A helical surface that mixes greasy and polar side chains poses an awkward chemical problem: a binder has to cover the nonpolar parts without stranding charged groups away from water. The target here, a bacterial plasmid stabilization protein, presented such a site, mostly helix with a little strand and loop. The binder was a nanobody (VHH). All structures and shifts in binding came from computation, not experiment.

Target sequence: MKIIILAVAEQELAEAILYYNSECPGLGYELALETKESLVRINSFPDAWPPFSRTTRRCLVNRFPYGILYRKNEDEIIVYGIMHLKRNPENWSKRLKEYLSERKD

Starting nanobody: QVQLVESGGGVVQPGRSLRLSCAASGFTSSIGILGWYRQAPGKQRELVAYIITGGGVTRYADSVKGRFTISRDNSKNTMYLQMNSLKPEDTAVYYCARFDISDVYEDYWGQGTQVTVSS

Computed backbone of the complex, before any changes:
Amino acid sequence: MKIIILAVAEQELAEAILYYNSECPGLGYELALETKESLVRINSFPDAWPPFSRTTRRCLVNRFPYGILYRKNEDEIIVYGIMHLKRNPENWSKRLKEYLSERKD
Amino acid sequence: QVQLVESGGGVVQPGRSLRLSCAASGFTSSIGILGWYRQAPGKQRELVAYIITGGGVTRYADSVKGRFTISRDNSKNTMYLQMNSLKPEDTAVYYCARFDISDVYEDYWGQGTQVTVSS
């Protein structure tokens, strides 16, 4: 399947990487690798992870208190958030609506 | 087609400098880890330096800190490794790699460029 990471989710991951590297050099690299491993699991088993909303799911990132928020849409996986587990992703439905409305194909 | 092509390797005397380049093509923009690895004969491949997209965070192996600098030229889609004060123990095949977190099927590697430091 195709993995699409929305710009807002990419920014969230980048900020998390910067945070962990400020805490311990190299830790942000480990977060990036664990995030990729979670994306591999989502791609292999897209329906295996707990629902986050009626149409979306959350897959945890190992070793770090982060979750990947995504929706499976036909042959695509749309990642609309990569955020700390203690945060609530406000406007999550707006992120998906804006992305889908901007597509003309 | 995604490709990484290294250049800039060669034979130099100890204490000299080389600049390696890694030209990338076929990539779409995404968060990734861009790195230089090296492998000396009979040894395992080891990480030399990396840079993470999205914030420019860099890290170096202890053996090269203060001597090597990784950088990017986003306009040319090219990564560099400036290698100063080269030592015989830096002799290896150097590989660039791109680990793209949105591409769950592949890590991308160049074919390698030889660096030889000898008198």

Residues are numbered sequentially along each chain, not by an antibody scheme. Each candidate was made by changing the nanobody in the best design so far and was compared with that design.

## Candidate 1: positions 50 and 101

With p.Tyr50Ile in CDR2 and p.Ile101His in CDR3, predicted affinity fell. One change removed an aromatic ring, and the other put a polar ring in place of an aliphatic group. Neither this candidate nor the starting design could be placed reliably on the target, so there were no trustworthy contacts to compare.

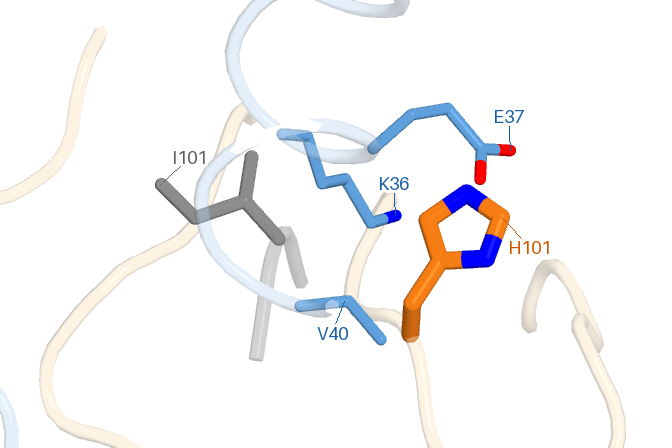
Close-up of p.Ile101His with the old binder laid onto the new pose, showing the old side chain in gray, the new one in orange and target Lys36, Glu37 and Val40 in blue. The close-ups each come from a single predicted structure, whose polar contacts are dashed; the text follows the consensus of the predictions, so the two can differ.

## Candidate 2: positions 55 and 101

The pair p.Gly55Lys and p.Ile101Val came out behind the starting design in the prediction. CDR2 acquired a long, positively charged side chain, while the CDR3 residue lost one carbon. The binding mode remained uncertain, and the two effects could not be separated.

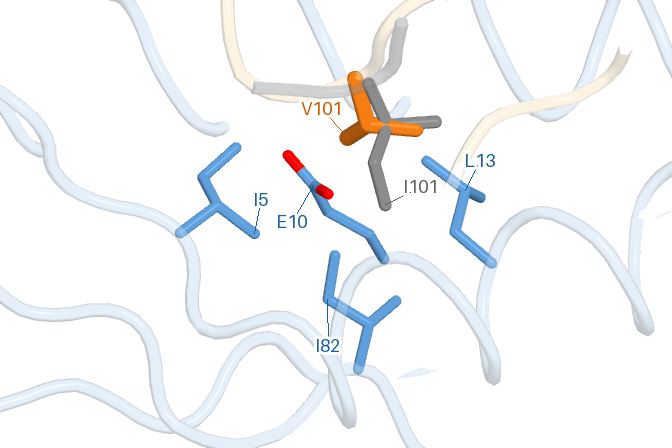
The p.Ile101Val change near target Ile5, Glu10, Leu13 and Ile82, with the old binder overlaid on the new pose.

## Candidate 3: position 104

On its own, p.Val104Gly was predicted to weaken binding. Glycine removes a branched nonpolar group and frees the backbone, so CDR3 may have lost useful surface or some rigidity. Without a dependable pose, that was only an inference.

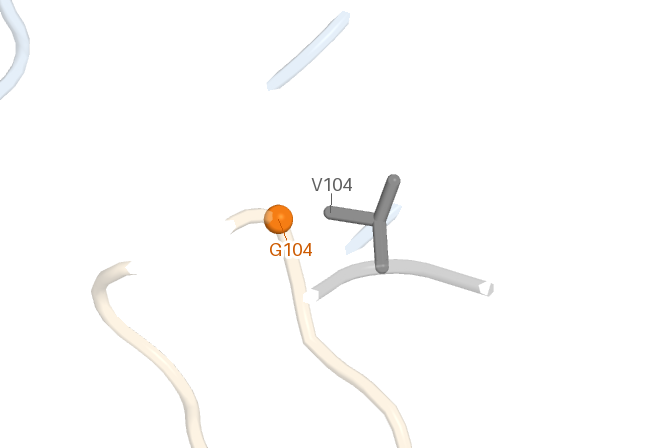
The p.Val104Gly change, with the old binder overlaid on the new pose and no target residue close enough to draw.

## Candidate 4: positions 31 and 50

Combining p.Ile31Gly with p.Tyr50Phe made the nanobody less likely to bind, by the model. Both were subtractions, of a whole side chain in CDR1 and a hydroxyl in CDR2. No clear interface emerged to show which mattered.

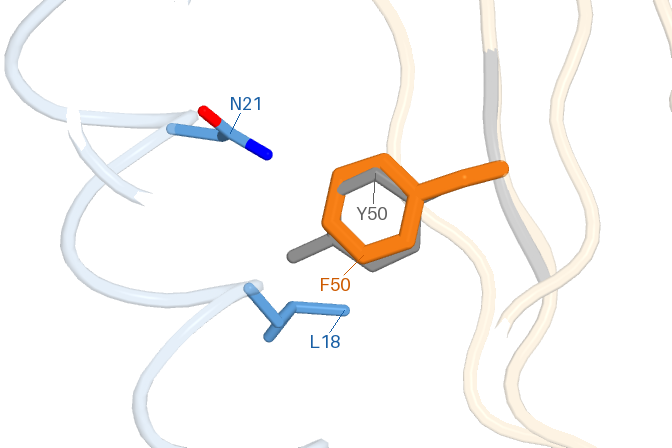
The p.Tyr50Phe change beside target Leu18 and Asn21, with the old binder superposed on the new pose.

## Candidate 5: position 102

The change p.Ser102Trp was predicted to be damaging. Tryptophan offered CDR3 much more surface to bury, but a large rigid ring helps only where there is room for it. The placement was too uncertain to tell whether crowding was the trouble.

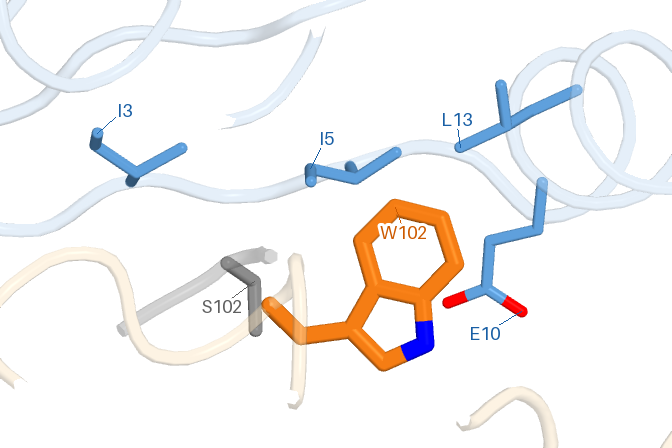
The p.Ser102Trp change among target Ile3, Ile5, Glu10 and Leu13.

## Candidate 6: position 101

Predicted affinity dropped with p.Ile101Leu. Leucine matches isoleucine in size and is similarly greasy, but branches one carbon farther from the backbone. That suggested shape mattered at this CDR3 position, although no reliable contacts were available to confirm it.

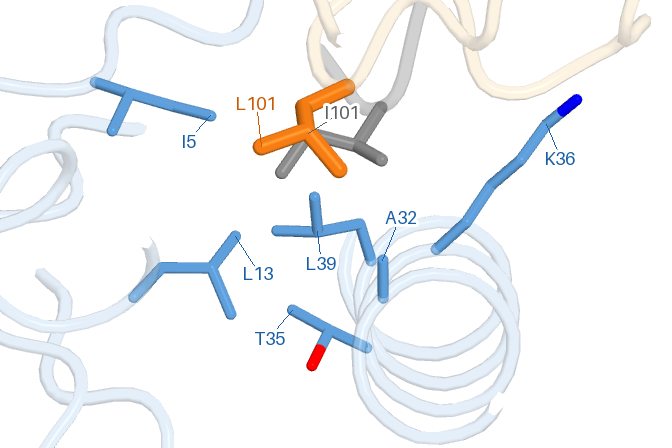
The p.Ile101Leu change with target Ile5, Leu13, Ala32, Thr35, Lys36 and Leu39.

## Candidate 7: position 106

A candidate carrying p.Glu106Trp finished behind the start in the prediction. It traded a negative charge in CDR3 for a bulky aromatic group. The extra nonpolar surface did not settle the nanobody into a definite pose, and the cause of the decline stayed unclear.

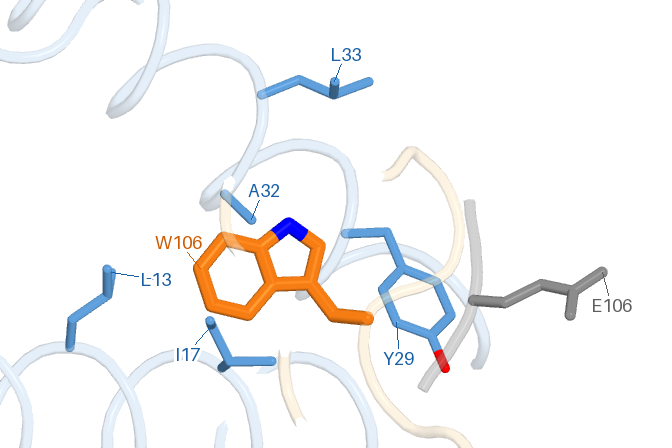
The p.Glu106Trp change near target Leu13, Ile17, Tyr29, Ala32 and Leu33, with the old binder laid onto the new pose.

## Candidate 8: position 57

In CDR2, p.Val57Thr was expected to weaken binding. Threonine keeps roughly the shape of valine but replaces a methyl with a hydroxyl. A preference for nonpolar character was a reasonable reading, though the complex was again poorly defined.

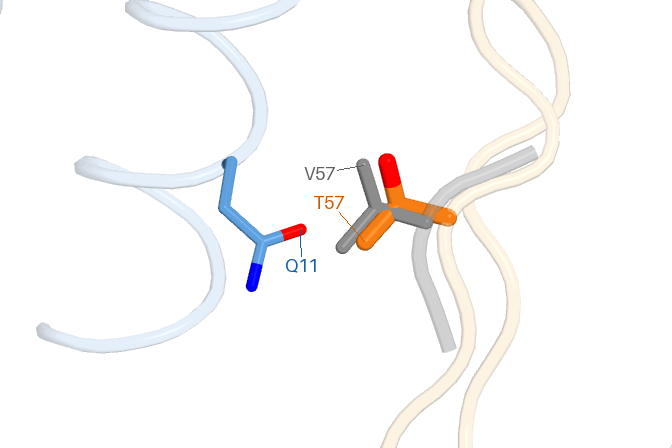
The p.Val57Thr change near target Gln11, with the old binder superposed on the new pose.

## Candidate 9: positions 31 and 107

Together, p.Ile31Thr and p.Asp107Glu lowered predicted affinity. The first made a CDR1 side chain smaller and more polar, and the second lengthened a CDR3 acid by one carbon. With two changes and no credible pose, neither could be singled out.

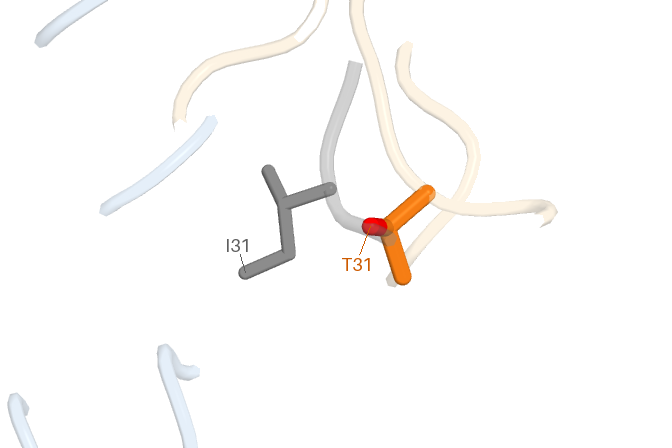
The p.Ile31Thr change, with the old binder laid onto the new pose and no target residue within drawing range.

## Candidate 10: position 101

By the model, p.Ile101Ala left the nanobody less likely to bind. Cutting this CDR3 side chain back to a methyl may have removed useful packing surface, but the unsettled pose gave no direct evidence. The starting nanobody remained the best design so far.

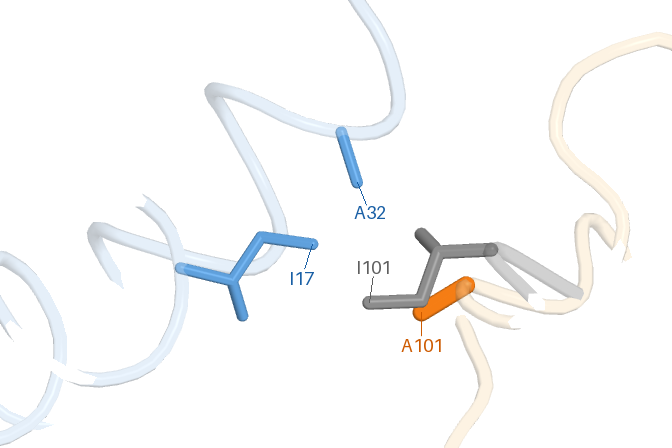
The p.Ile101Ala change near target Ile17 and Ala32, with the old binder overlaid on the new pose.

## Candidate 11: position 55

With p.Gly55Val, predicted affinity rose sharply. The glycine version had lacked a dependable pose, whereas the new CDR2 valine sat against target Ala14, Ile17 and Leu18. Those residues form a nonpolar patch across neighbouring turns of a helix, a good match for a compact, branched hydrocarbon. Valine probably supplied a hydrophobic anchor, and it may also have restrained the loop. This became the best design so far, and Val55 was carried forward.

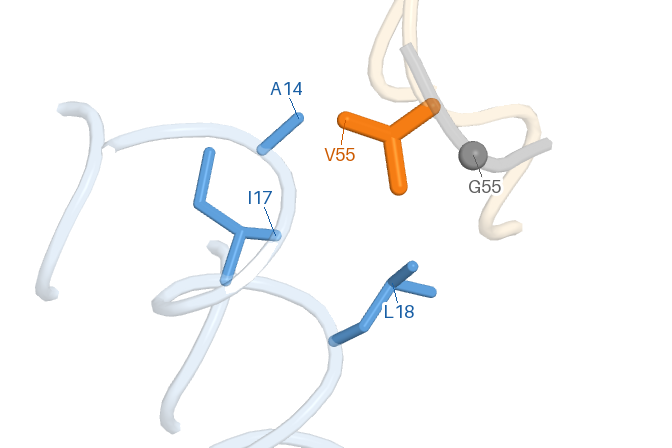
The p.Gly55Val change with target Ala14, Ile17 and Leu18.

## Candidate 12: position 105

The change p.Tyr105Phe was predicted to be severely damaging. In CDR3, Tyr105 had made hydrogen bonds to target Asn43 and to the backbone of target Met1. Phenylalanine, lacking the hydroxyl, still rested against Asn43 but made neither bond, and binder Ser102 also lost its contact with target Ile3. One possible reason was that a wholly nonpolar ring suited this polar spot badly, shielding groups from water while offering them no partner. Tyrosine was kept.

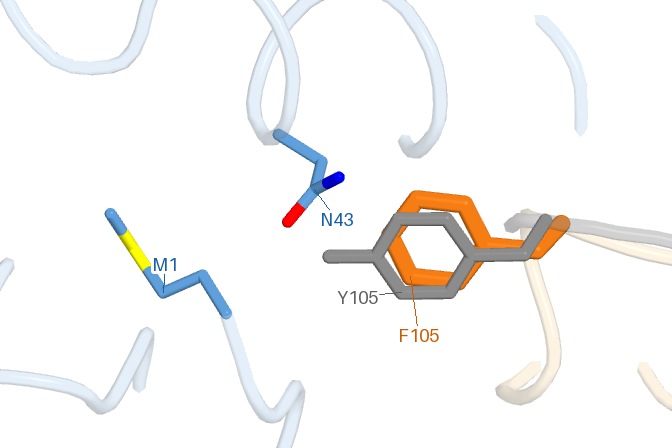
The p.Tyr105Phe change beside target Met1 and Asn43.

## Candidate 13: positions 31 and 50

Pairing p.Ile31Tyr with p.Tyr50Met put the candidate far behind in the prediction. Binder Ile31 had touched target Glu10, Leu13 and Ala14, and tyrosine kept only the last two. Methionine at binder position 50 still met target Tyr29.

Contacts also shifted elsewhere. Binder Val55 lost target Ile17, and binder Ile101 lost target Ala32. Binder Val57 picked up target Ile17 and Asn21, while binder Arg59 moved from target Pro25 to Tyr29. This looked like a less favourable seating of the interface, which either change could have caused. Neither was retained.

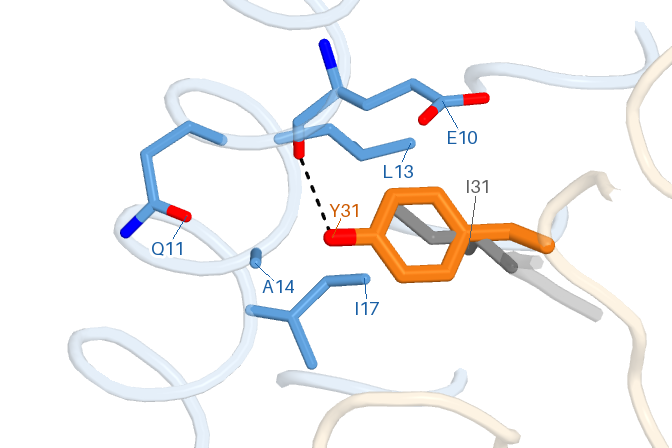
The p.Ile31Tyr change among target Glu10, Gln11, Leu13, Ala14 and Ile17.

## Candidate 14: positions 30 and 57

The combination of p.Ser30Gly and p.Val57Ile was predicted to strengthen binding. Position 30 in CDR1 only grazed target Glu10, both before and after. In CDR2, Val57 had scarcely reached target Leu18 and Asn21, but the longer isoleucine lay against both, and binder Ile52 gained a contact with target Gly28. Fuller CDR2 packing was a plausible explanation, although neither change was tested alone. Both entered the best design so far.

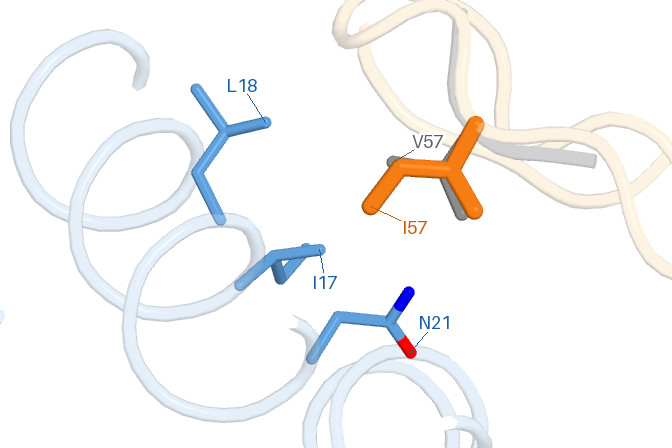
The p.Val57Ile change with target Ile17, Leu18 and Asn21.

## Candidate 15: positions 99 and 105

Two CDR3 changes, p.Phe99Leu and p.Tyr105Asn, were predicted to be tolerated, leaving the design about level. Binder Phe99 had brushed target Lys36, and leucine brushed both Leu33 and Lys36. Binder Asn105 lost both of the tyrosine's hydrogen bonds and kept only a glancing contact with target Asn43.

Losing those bonds therefore seemed insufficient to explain the large penalty for Phe105. Perhaps a small polar residue left the spot comfortably hydrated, or perhaps Leu99 compensated. The pair was not adopted.

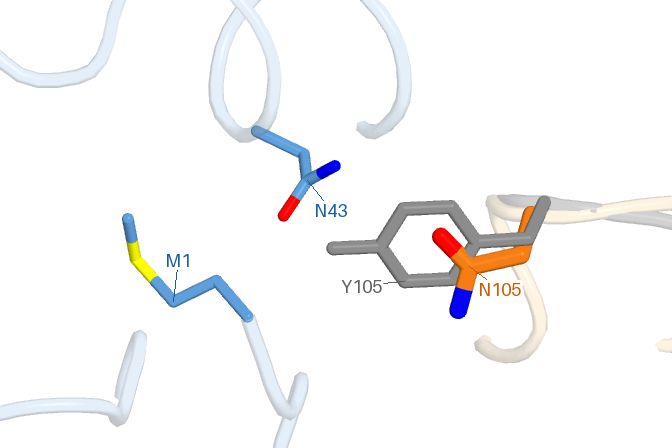
The p.Tyr105Asn change beside target Met1 and Asn43.

## Candidate 16: position 106

The candidate with p.Glu106His came out ahead in the prediction. The CDR3 glutamate had made only marginal contact with target Lys36, whereas His106 formed a hydrogen bond to it through the binder's backbone. Meanwhile, binder Ile33 lost its packing against target Leu33. These contacts did not fully explain the gain, since a backbone bond needs no histidine and removing an acid near a lysine is not obviously helpful. An indirect effect on loop shape was possible. His106 joined the best design so far.

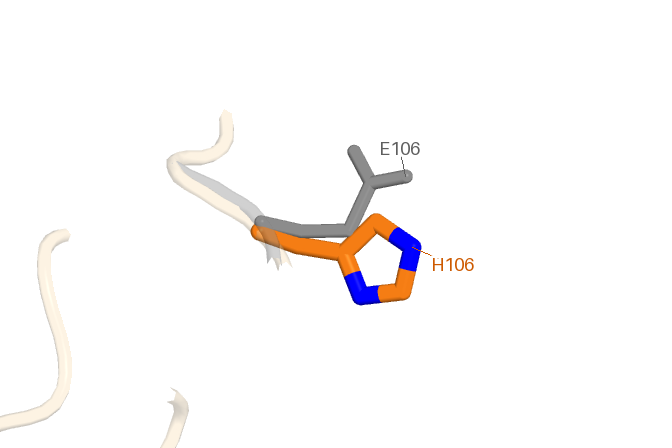
The p.Glu106His change, with no target residue close enough to draw.

## Candidate 17: positions 55 and 104

Predicted affinity fell steeply with p.Val55Gly and p.Val104Phe. Binder Val55 had covered target Ala14, Ile17 and Leu18, while binder Val104 had nestled among target Ile3, Leu39, Val40 and Asn43. After the changes, the nanobody no longer had a reliable pose. Given candidate 11, removing the CDR2 valine was a likely contributor. Phenylalanine may also have been too large for the space at position 104, but its share was unknown. Both valines stayed.

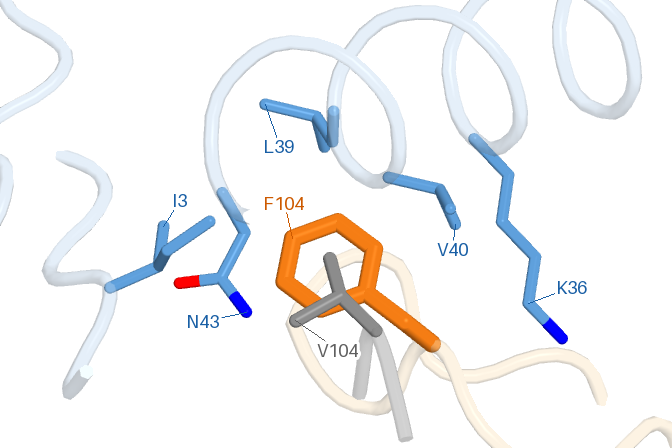
The p.Val104Phe change among target Ile3, Lys36, Leu39, Val40 and Asn43.

## Candidate 18: position 99

After p.Phe99Met, predicted affinity was essentially unchanged. Like the phenylalanine before it, this CDR3 methionine only skimmed target Lys36, and it added a faint contact with target Leu33. That fitted a position contributing little directly to the interface. The backbone hydrogen bond from binder His106 to target Lys36 disappeared at no evident cost, which further suggested that this bond was not the main reason for the gain in candidate 16. Phe99 was retained.

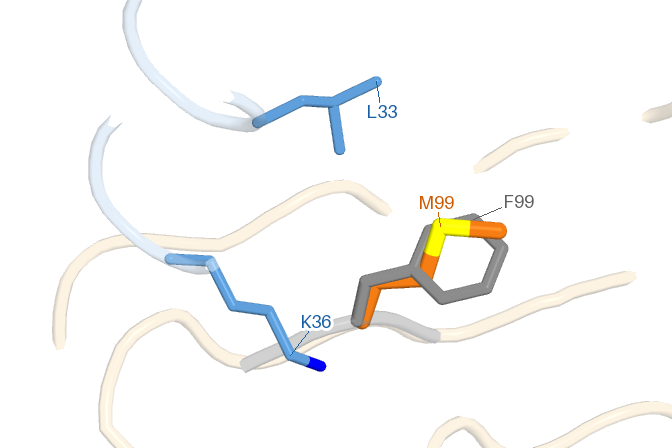
The p.Phe99Met change near target Leu33 and Lys36.

## The overall best and what the predictions favored

The best design overall was candidate 16, carrying p.Ser30Gly, p.Gly55Val, p.Val57Ile and p.Glu106His. It came out far ahead of the start in the prediction, with a confidently modelled interface.

Final nanobody: QVQLVESGGGVVQPGRSLRLSCAASGFTSGIGILGWYRQAPGKQRELVAYIITGVGITRYADSVKGRFTISRDNSKNTMYLQMNSLKPEDTAVYYCARFDISDVYHDYWGQGTQVTVSS

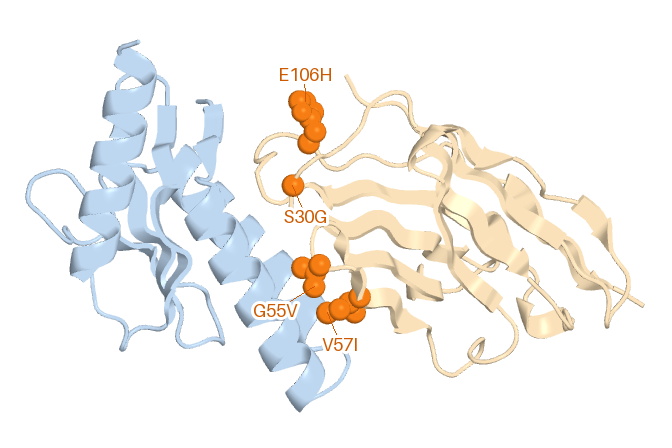
The whole final complex, with the target in pale blue, the binder in pale orange and the side chains that differ from the start as orange spheres.

Above all, the predictions favored branched nonpolar side chains along the target helix running from Glu10 to Asn21. Binder Val55 was the best-supported example, with Ile31 and Ile57 covering the stretches on either side. Target Tyr29 formed a second hub, surrounded by binder Ile33, Tyr50, Ile52 and framework Leu47, with a hydrogen bond from framework Tyr37.

In CDR3, the favored arrangement put Ile101 against target Ala32, a small Ser102 against target Ile3 and Ile5, and Val104 among target Ile3, Leu39 and Val40. Polar groups had partners too. Target Lys36 formed a salt bridge with binder Asp107 and hydrogen bonds with the backbone of binder Asp100, Asp103 and His106. Binder position 105, beside target Met1 and Asn43, appeared to want a side chain with a polar group, while position 99 accepted other hydrophobic residues.

The clearest things to avoid, by these predictions, were glycine at binder position 55 and phenylalanine at 105. Weaker evidence, from uncertain poses or paired changes, argued against replacing Ile31, Tyr50, Ile101 or Val104, putting threonine at 57, or adding tryptophan at 102 or 106. The modelled preference was for closely fitted aliphatic side chains on the target's nonpolar patches, with polar company for the polar groups beside them.